A glutamate on a β-strand of bacterial adenine phosphoribosyltransferase, an enzyme of purine salvage, sits at the center of this binding site. The starting nanobody lays its CDR3 along that strand, hydrogen-bonding to the glutamate's backbone and meeting its charge with two arginines. Every structure and binding outcome here is a computational prediction, with no experimental measurement behind it.

The target sequence: MAKHHPSLKDRINDSIRTIKDFPKKGIDFKDITTFLQNGVLFSKYIDFLAARYAHFHLDYVLGIESRGFIFASALAYKLQCGFVPIRKKGKLPGKTIEQSYALEYGSDIVEIHVDAFHGAKDAKVVILDDLLATGGTAAAALKLVNALQGKCIECSFLMNLSEFDSLESKQEFLKVAKVFSLLEC

The starting nanobody: QVQLVESGGGSVQPGGSLRLSCVVSGYEGPIYSVGWFRQVPGKGLEWVSGIRWSSGRTYYADSVKGRFTISQDNAKNTVYLQMNSLKPEDTAMYYCAAAIYVDTPDRARLYWGKGTQVTVSS

Predicted complex (target, then binder):
């Protein structure tokens, strides 16, 4: 039965295209470009996040490279707080702390600047990315925040891929993080 | 490969003391810092204390200041957390974490231990 008044959640979900067998056979890639191109939907998503986090008085919004930068910078602007990038190994200049995480095909590494919170203790932050799959990248990002003595209020995602919920890595991440996802895929 | 091994956890009555140890091994670059974190089941990870390796400067969360003392033994590559005047709210899994320089002088890599349980109850 077709919906007469689709929710914001449904409209965002319908705007995201799936590209089969990209970048490898058997992978259904969620391409958020079509969602991002819809300024009304993009703005409403950012407004939703801003309303969700307004009460915490965040010091920073952290974005995981590279699609997390899009949401985190927009939210940081809306909340009038700082934006801090978490990037792949070697992308940040200056002094960094890095954390590795396991991938299906090896491992990868993310970094944060040692001075990301300007020496503040208990800086209140949220970590944003577009997709929660295995939890590896997000768990690594959270460890970096903890190492800088930040208080991560929540890890927030546009989409959760529930097919990975049984993976040990994701289960361990969910034990140490409060997680929000707008879409369940 | 880098390993962090915690020990010294256990059960103790309120007001008691425990000493945690963290042995850091398998590293090639110098240690930047070592710290202790703790977690109560179902809650987030809380930073407890840290020590800057080269200077020996120590840091403490407000909840443990005056009760906990972090120290280092460079000859044994070990960090200690002396926990005095323990309270039931100190019950948690305690994790050691170390930031250790890798191939470049501007990059430290963060490593974690598997944890040791501390239980404070009557």
């Amino acid at each position: 039965m077709a919906k007469h008044h689709p929710s914001l959640k449904d409209r965002i979900n319908d705007s995201i295209r799936t590209i089969k067998d990209f970048p490898k056979k058997g992978i259904d890639f969620k391409d958020i470009t079509t969602f991002l191109q819809n300024g009304v939907l993009f703005s409403k998503y950012i407004d939703f996040l801003a309303a969700r986090y307004a009460h915490f008085h965040l010091d920073y919004v952290l974005g995981i490279e590279s699609r997390g930068f899009i949401f985190a910078s927009a939210l940081a602007y809306k909340l009038q707080c700082g934006f801090v990038p978490i990037r792949k190994k070697g992308k940040l200049p200056g002094k960094t702390i890095e954390q590795s995480y396991a991938l299906e095909y090896g491992s990868d590494i993310v970094e944060i600047h040692v001075d990301a919170f300007h020496g503040a203790k208990d800086a209140k932050v949220v970590i944003l990315d577009d997709l929660l799959a295995t939890g590896g990248t997000a768990a690594a990002a959270l460890k970096l925040v903890n190492a800088l003595q930040g208080k991560c209020i929540e890890c927030s995602f546009l989409m959760n891929l529930s097919e990975f919920d049984s993976l040990e890595s994701k289960q361990e991440f969910l034990k140490v993080a409060k997680v929000f996802s707008l879409l369940e895929c | 490969q880098v390993q962090l091994v915690e020990s010294g956890g256990g059960s103790v009555q309120p007001g008691g003391s425990l000493r945690l140890s963290c042995v850091v091994s398998g590293y090639e670059g110098p240690i930047y810092s070592v710290g202790w974190f703790r977690q109560v089941p179902g809650k987030g990870l809380e930073w407890v204390s840290g020590i800057r390796w080269s200077s020996g400067r120590t840091y403490y969360a407000d909840s443990v200041k005056g009760r906990f003392t972090i120290s280092q033994d460079n000859a044994k590559n070990t960090v200690y957390l002396q926990m005095n005047s323990l309270k039931p709210e100190d019950t948690a899994m305690y994790y050691c974490a170390a930031a250790i320089y890798v191939d470049t002088p501007d990059r430290a890599r963060l490593y974690w231990g598997k944890g040791t349980q501390v239980t404070v109850s009557s």

Numbering runs sequentially along each chain, with no antibody scheme. The glutamate is the target's E98, and the arginines are the binder's R107 and R109. Beside the strand, binder L110 rests against target I97, K143 and A147, while the framework leans on N146, Q149 and V176. Mutations are always in the binder, and each trial is compared with the parent sequence, the best design so far.

The first trial, E28T/D106Y/R107K/A108L, leaves predicted binding about the same. In CDR3, Y106 gives up the aspartate's salt bridge to target K95. K107 loses E98 but keeps its salt bridge to E111 and adds hydrogen bonds to T96 and the L92 backbone, while L108 gains packing on I97. Position 28, in CDR1, makes no steady contact either way. Gains and losses may cancel, and the parent sequence stays.

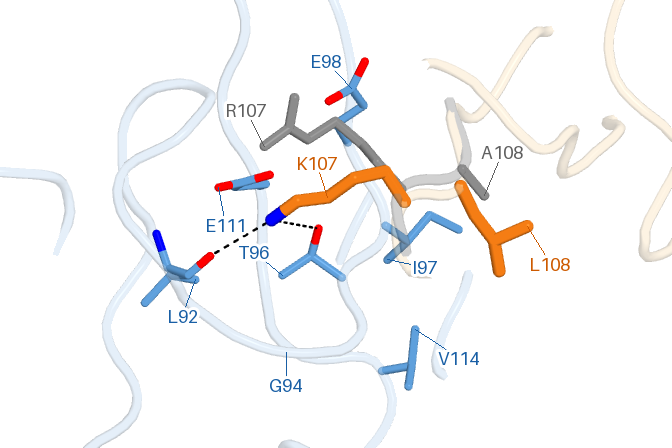
R107K and A108L near target L92, T96, I97, E98 and E111, with old side chains gray, new ones orange and target residues blue. Here and below, any dashes link polar atoms that lie close in one sampled model; the text follows the consensus of the predictions, so the two can differ.

A108S/L110V ranks worse. Both parent residues hydrogen-bond through their backbones to the target strand, but the variant has no reliable binding pose. The shorter valine may fail to reach the surface L110 covers, though the serine could also contribute.

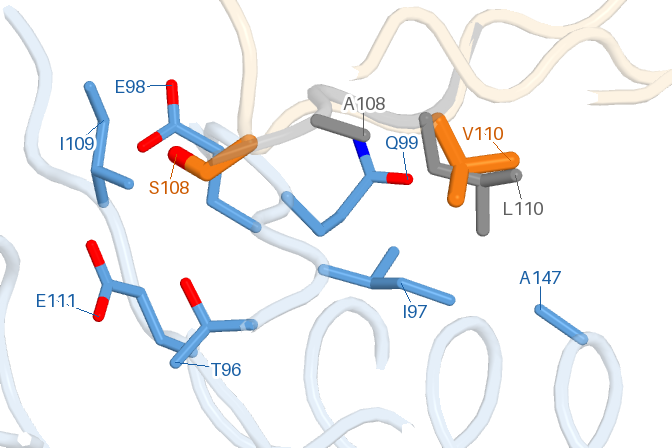
L110V and A108S overlaid on the parent's pose, near target T96, I97, E98 and A147.

V102I/T104G/D106T/A108L comes out ahead in the prediction. I102 packs against target E98, which valine only grazed, and L108 adds hydrophobic contact with I97 while keeping its backbone bonds. T106 drops the K95 salt bridge but retains the backbone bond to T96, and position 104 stays free of steady contacts. Elsewhere, binder Y101 engages K95 and binder D62 pairs with K121. Better packing along the strand is a plausible cause, although no one mutation can be credited. All four enter the parent sequence.

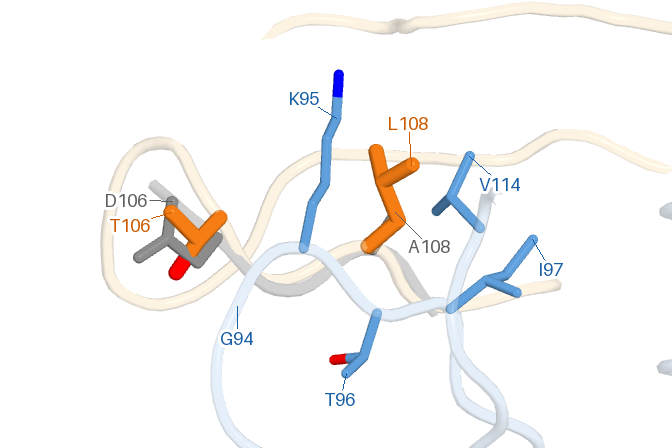
A108L and D106T beside target G94, K95, T96 and I97.

With T106L, predicted binding is much weaker, and the model cannot place the nanobody with confidence. The threonine's backbone bonds to target T96, and its β-branched side chain may help keep that backbone extended. Bulk alone is a poor explanation, since tyrosine was accommodated here in the first trial.

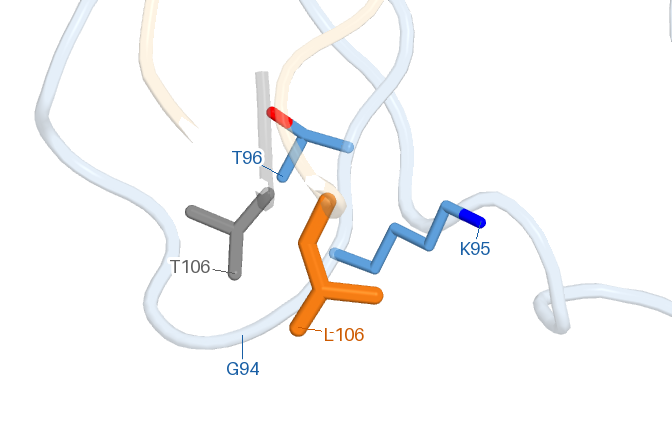
T106L overlaid on the parent's pose, beside target G94, K95 and T96.

S33M/R107K ranks far worse, again without a dependable pose. In the current parent, R107 hydrogen-bonds to target T96 and the L92 backbone and forms a salt bridge with E111, while S33 in CDR1 has no steady contact. Lysine made those same bonds in the first trial, so the contacts do not explain the drop.

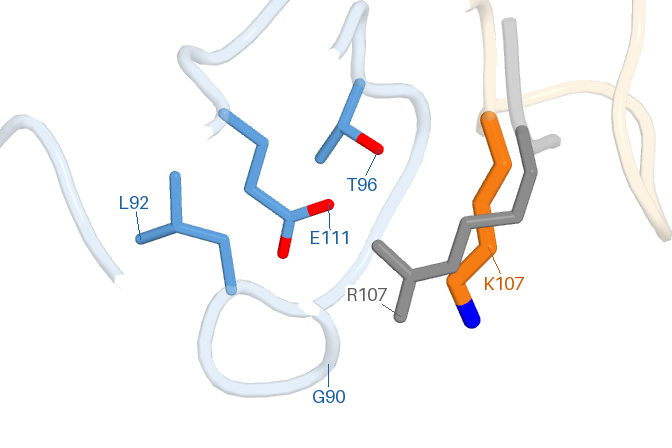
R107K overlaid on the parent's pose, near target L92, T96 and E111.

Predicted affinity is much lower for Y32R/Y101F, which has no well-defined pose. Binder Y101 packs on target K95 and hydrogen-bonds to it, and Y32 in CDR1 brushes the same lysine. Phenylalanine lacks the hydroxyl, and arginine brings a like charge near K95, so either could be responsible.

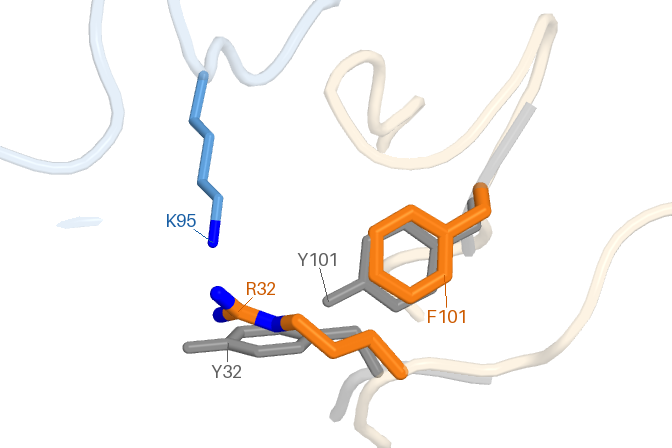
Y32R and Y101F with target K95.

D103Q/R109Y falls far behind in the prediction, and its placement becomes uncertain. Binder D103 has no steady contact, but R109 packs on target E98 and forms a salt bridge with it, despite the nearby positive charge of K89. Tyrosine cannot supply that ion pair, a likely cost, though the two mutations are not separated.

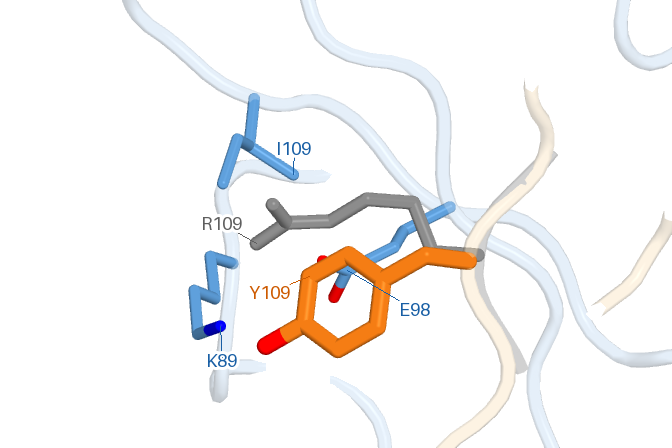
R109Y overlaid on the parent's pose, near target K89, E98 and I109.

S33M by itself ranks far worse and yields no trustworthy pose. Since the serine makes no steady target contact, the effect is probably indirect, perhaps from methionine crowding the nanobody's own loops. This mutation is enough to account for the earlier S33M/R107K result.

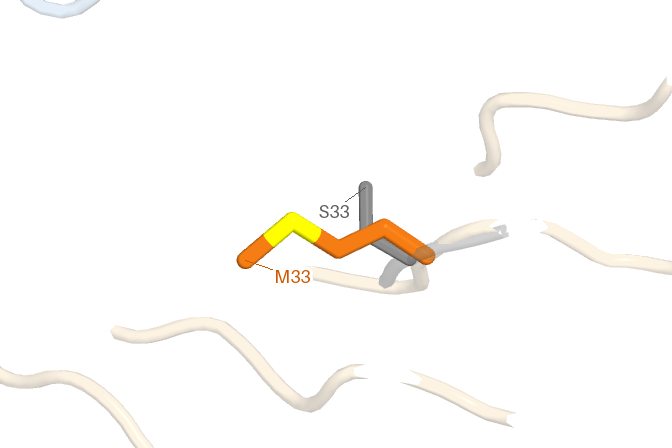
S33M, with no target residue close enough to be drawn.

For D103G/R107K, predicted binding is much stronger. Yet K107 makes the same bonds as the arginine, to target L92, T96 and E111, and neither residue at 103 touches the target steadily. The contacts leave the gain unexplained. Glycine might ease the turn in CDR3, or remove a negative charge from the neighborhood of E98, or lysine might simply fit better. Both mutations are carried forward.

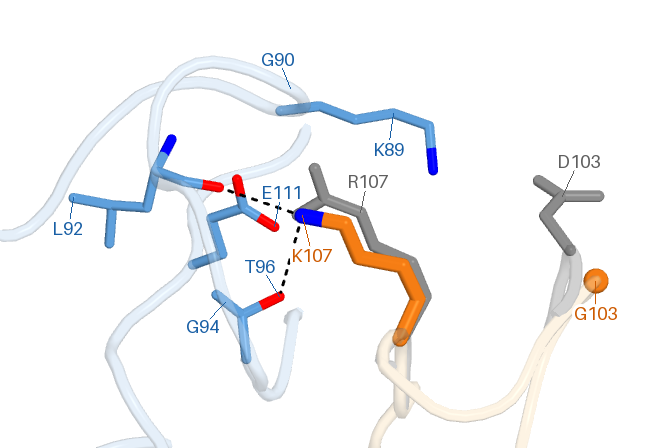
R107K and D103G near target K89, L92, T96 and E111.

R52Y, in CDR2, comes out far ahead in the prediction. The arginine had no steady contact, and the tyrosine only grazes target Q149. The larger changes are in the binder's framework, where L45 now packs on V176, and W47 gains a hydrogen bond to D122 and another, through its backbone, to N146. Trading a flexible, charged side chain for an aromatic ring may let this face settle closer to the target. Y52 joins the parent sequence.

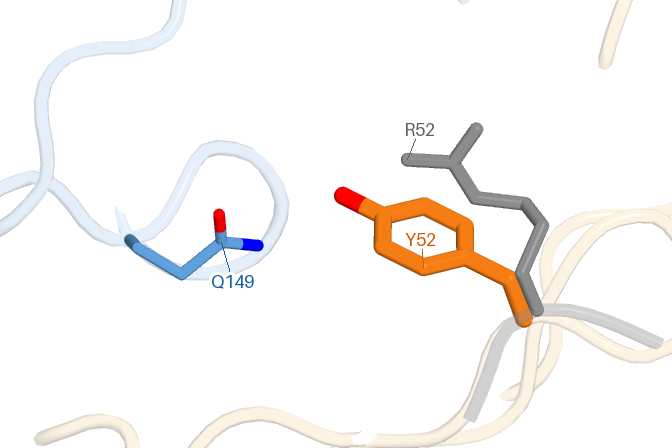
R52Y with target Q149.

Predicted affinity is far lower with A99D/L108N, and no convincing pose emerges. Binder L108 packs on target I97, and binder A99 lies just within reach of it. A charge and a polar amide probably both suit that hydrophobic spot poorly.

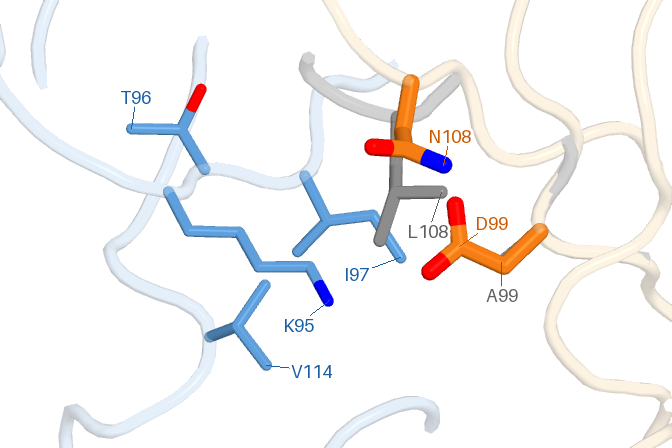
L108N and A99D overlaid on the parent's pose, near target K95, T96 and I97.

T106E ranks much worse. The glutamate keeps the backbone bond to target T96 and adds packing on G94, but forms no salt bridge with K95 as the original aspartate did. Meanwhile the framework loses the L45 contact with V176 and the W47 bond to D122, suggesting that a change in CDR3 can shift the whole nanobody.

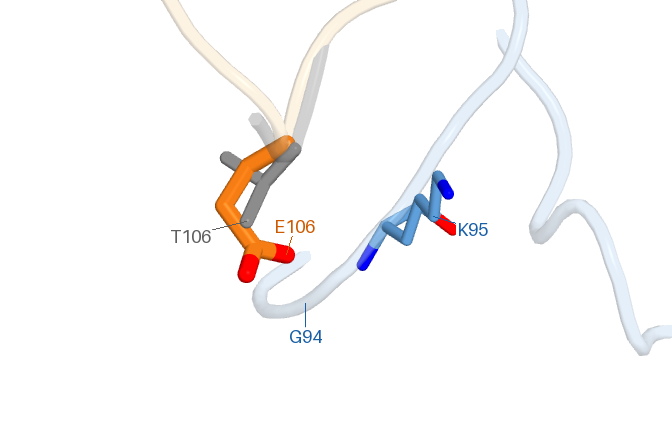
T106E beside target G94 and K95.

T106Q/L110K makes predicted binding far weaker and leaves the pose unresolved. It replaces a threonine that has already proved sensitive, and it puts a positive charge where leucine packed against target I97, A147 and the similarly charged K143. Either change could be enough.

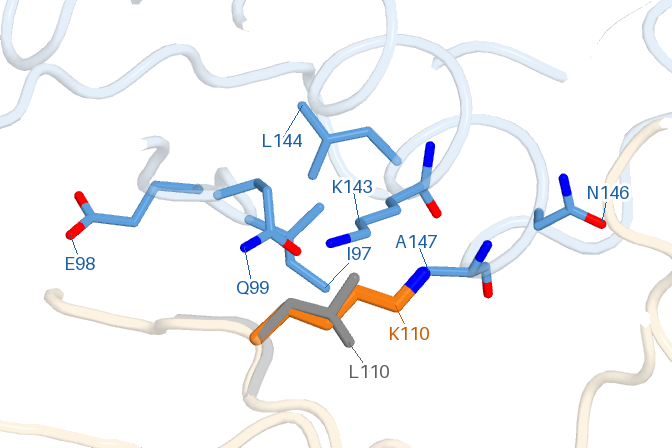
L110K overlaid on the parent's pose, near target I97, K143 and A147.

P105L/L110I lands well behind in the prediction, also with no reliable pose. Binder P105 hardly meets target K95, but its ring may shape CDR3. Isoleucine at 110 preserves leucine's size and hydrophobicity while branching closer to the backbone, which could spoil the fit against I97 and A147. The two effects cannot be told apart.

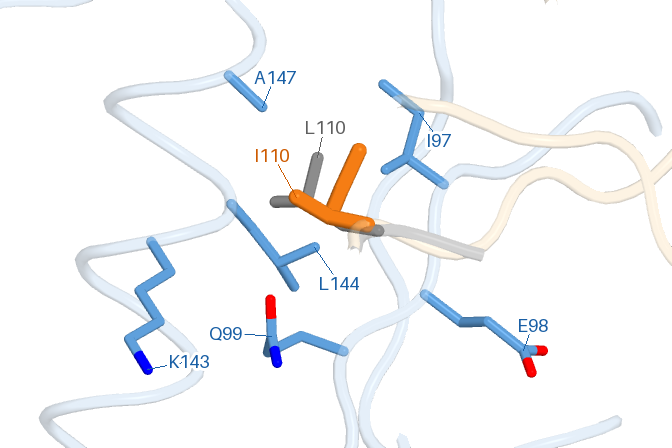
L110I among target I97, K143, L144 and A147.

L110V alone ranks far worse, and the model finds no secure placement. With no other mutation involved, this suggests that hydrophobicity is not sufficient at 110. Leucine's reach and shape seem necessary to span target I97, K143 and A147 while its backbone bonds to E98.

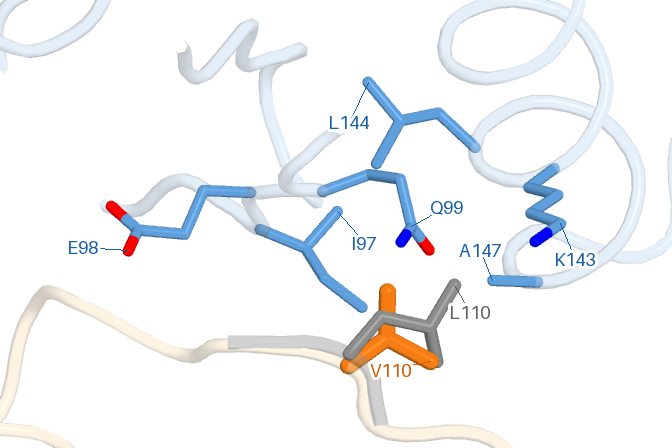
L110V among target I97, K143, L144 and A147.

The best design overall is the one from the R52Y trial, carrying R52Y/V102I/D103G/T104G/D106T/R107K/A108L. Its modelled interface is confident, and its predicted binding is much stronger than that of the starting nanobody.

The final sequence: QVQLVESGGGSVQPGGSLRLSCVVSGYEGPIYSVGWFRQVPGKGLEWVSGIYWSSGRTYYADSVKGRFTISQDNAKNTVYLQMNSLKPEDTAMYYCAAAIYIGGPTKLRLYWGKGTQVTVSS

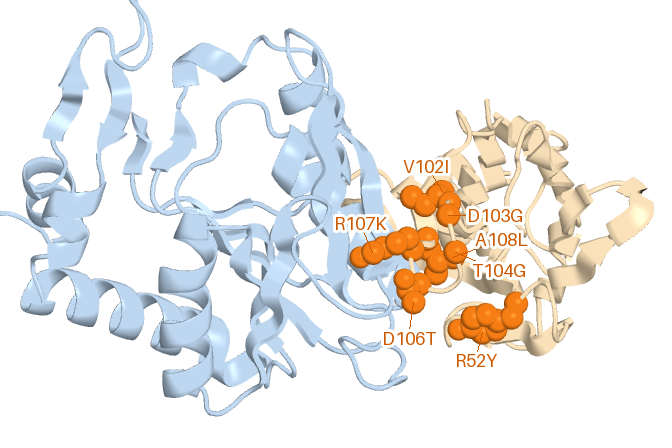
The final complex, with the target pale blue, the binder pale orange and side chains that differ from the start as orange spheres.

Against this target, the predictions favor a CDR3 that pairs with the T96–E98 strand through the backbones of binder positions 106, 108 and 110. They favor threonine at 106, a hydrophobic side chain at 108 against I97, and leucine specifically at 110. The best design also answers target E111 and E98 with positive charges at 107 and 109, packs I102 on E98, holds K95 with Y101, and has glycines at 103 and 104. Tyrosine at 52 is preferred to arginine, and accompanies closer contact of framework L45 and W47 with target V176, N146 and D122.

The clearest changes to avoid are methionine at 33, leucine or glutamate at 106, and valine at 110. On the weaker evidence of paired mutations, the predictions also discourage polar or charged residues near target I97, extra positive charge beside K95 or K143, and losing the binder's Y101 hydroxyl or R109 charge.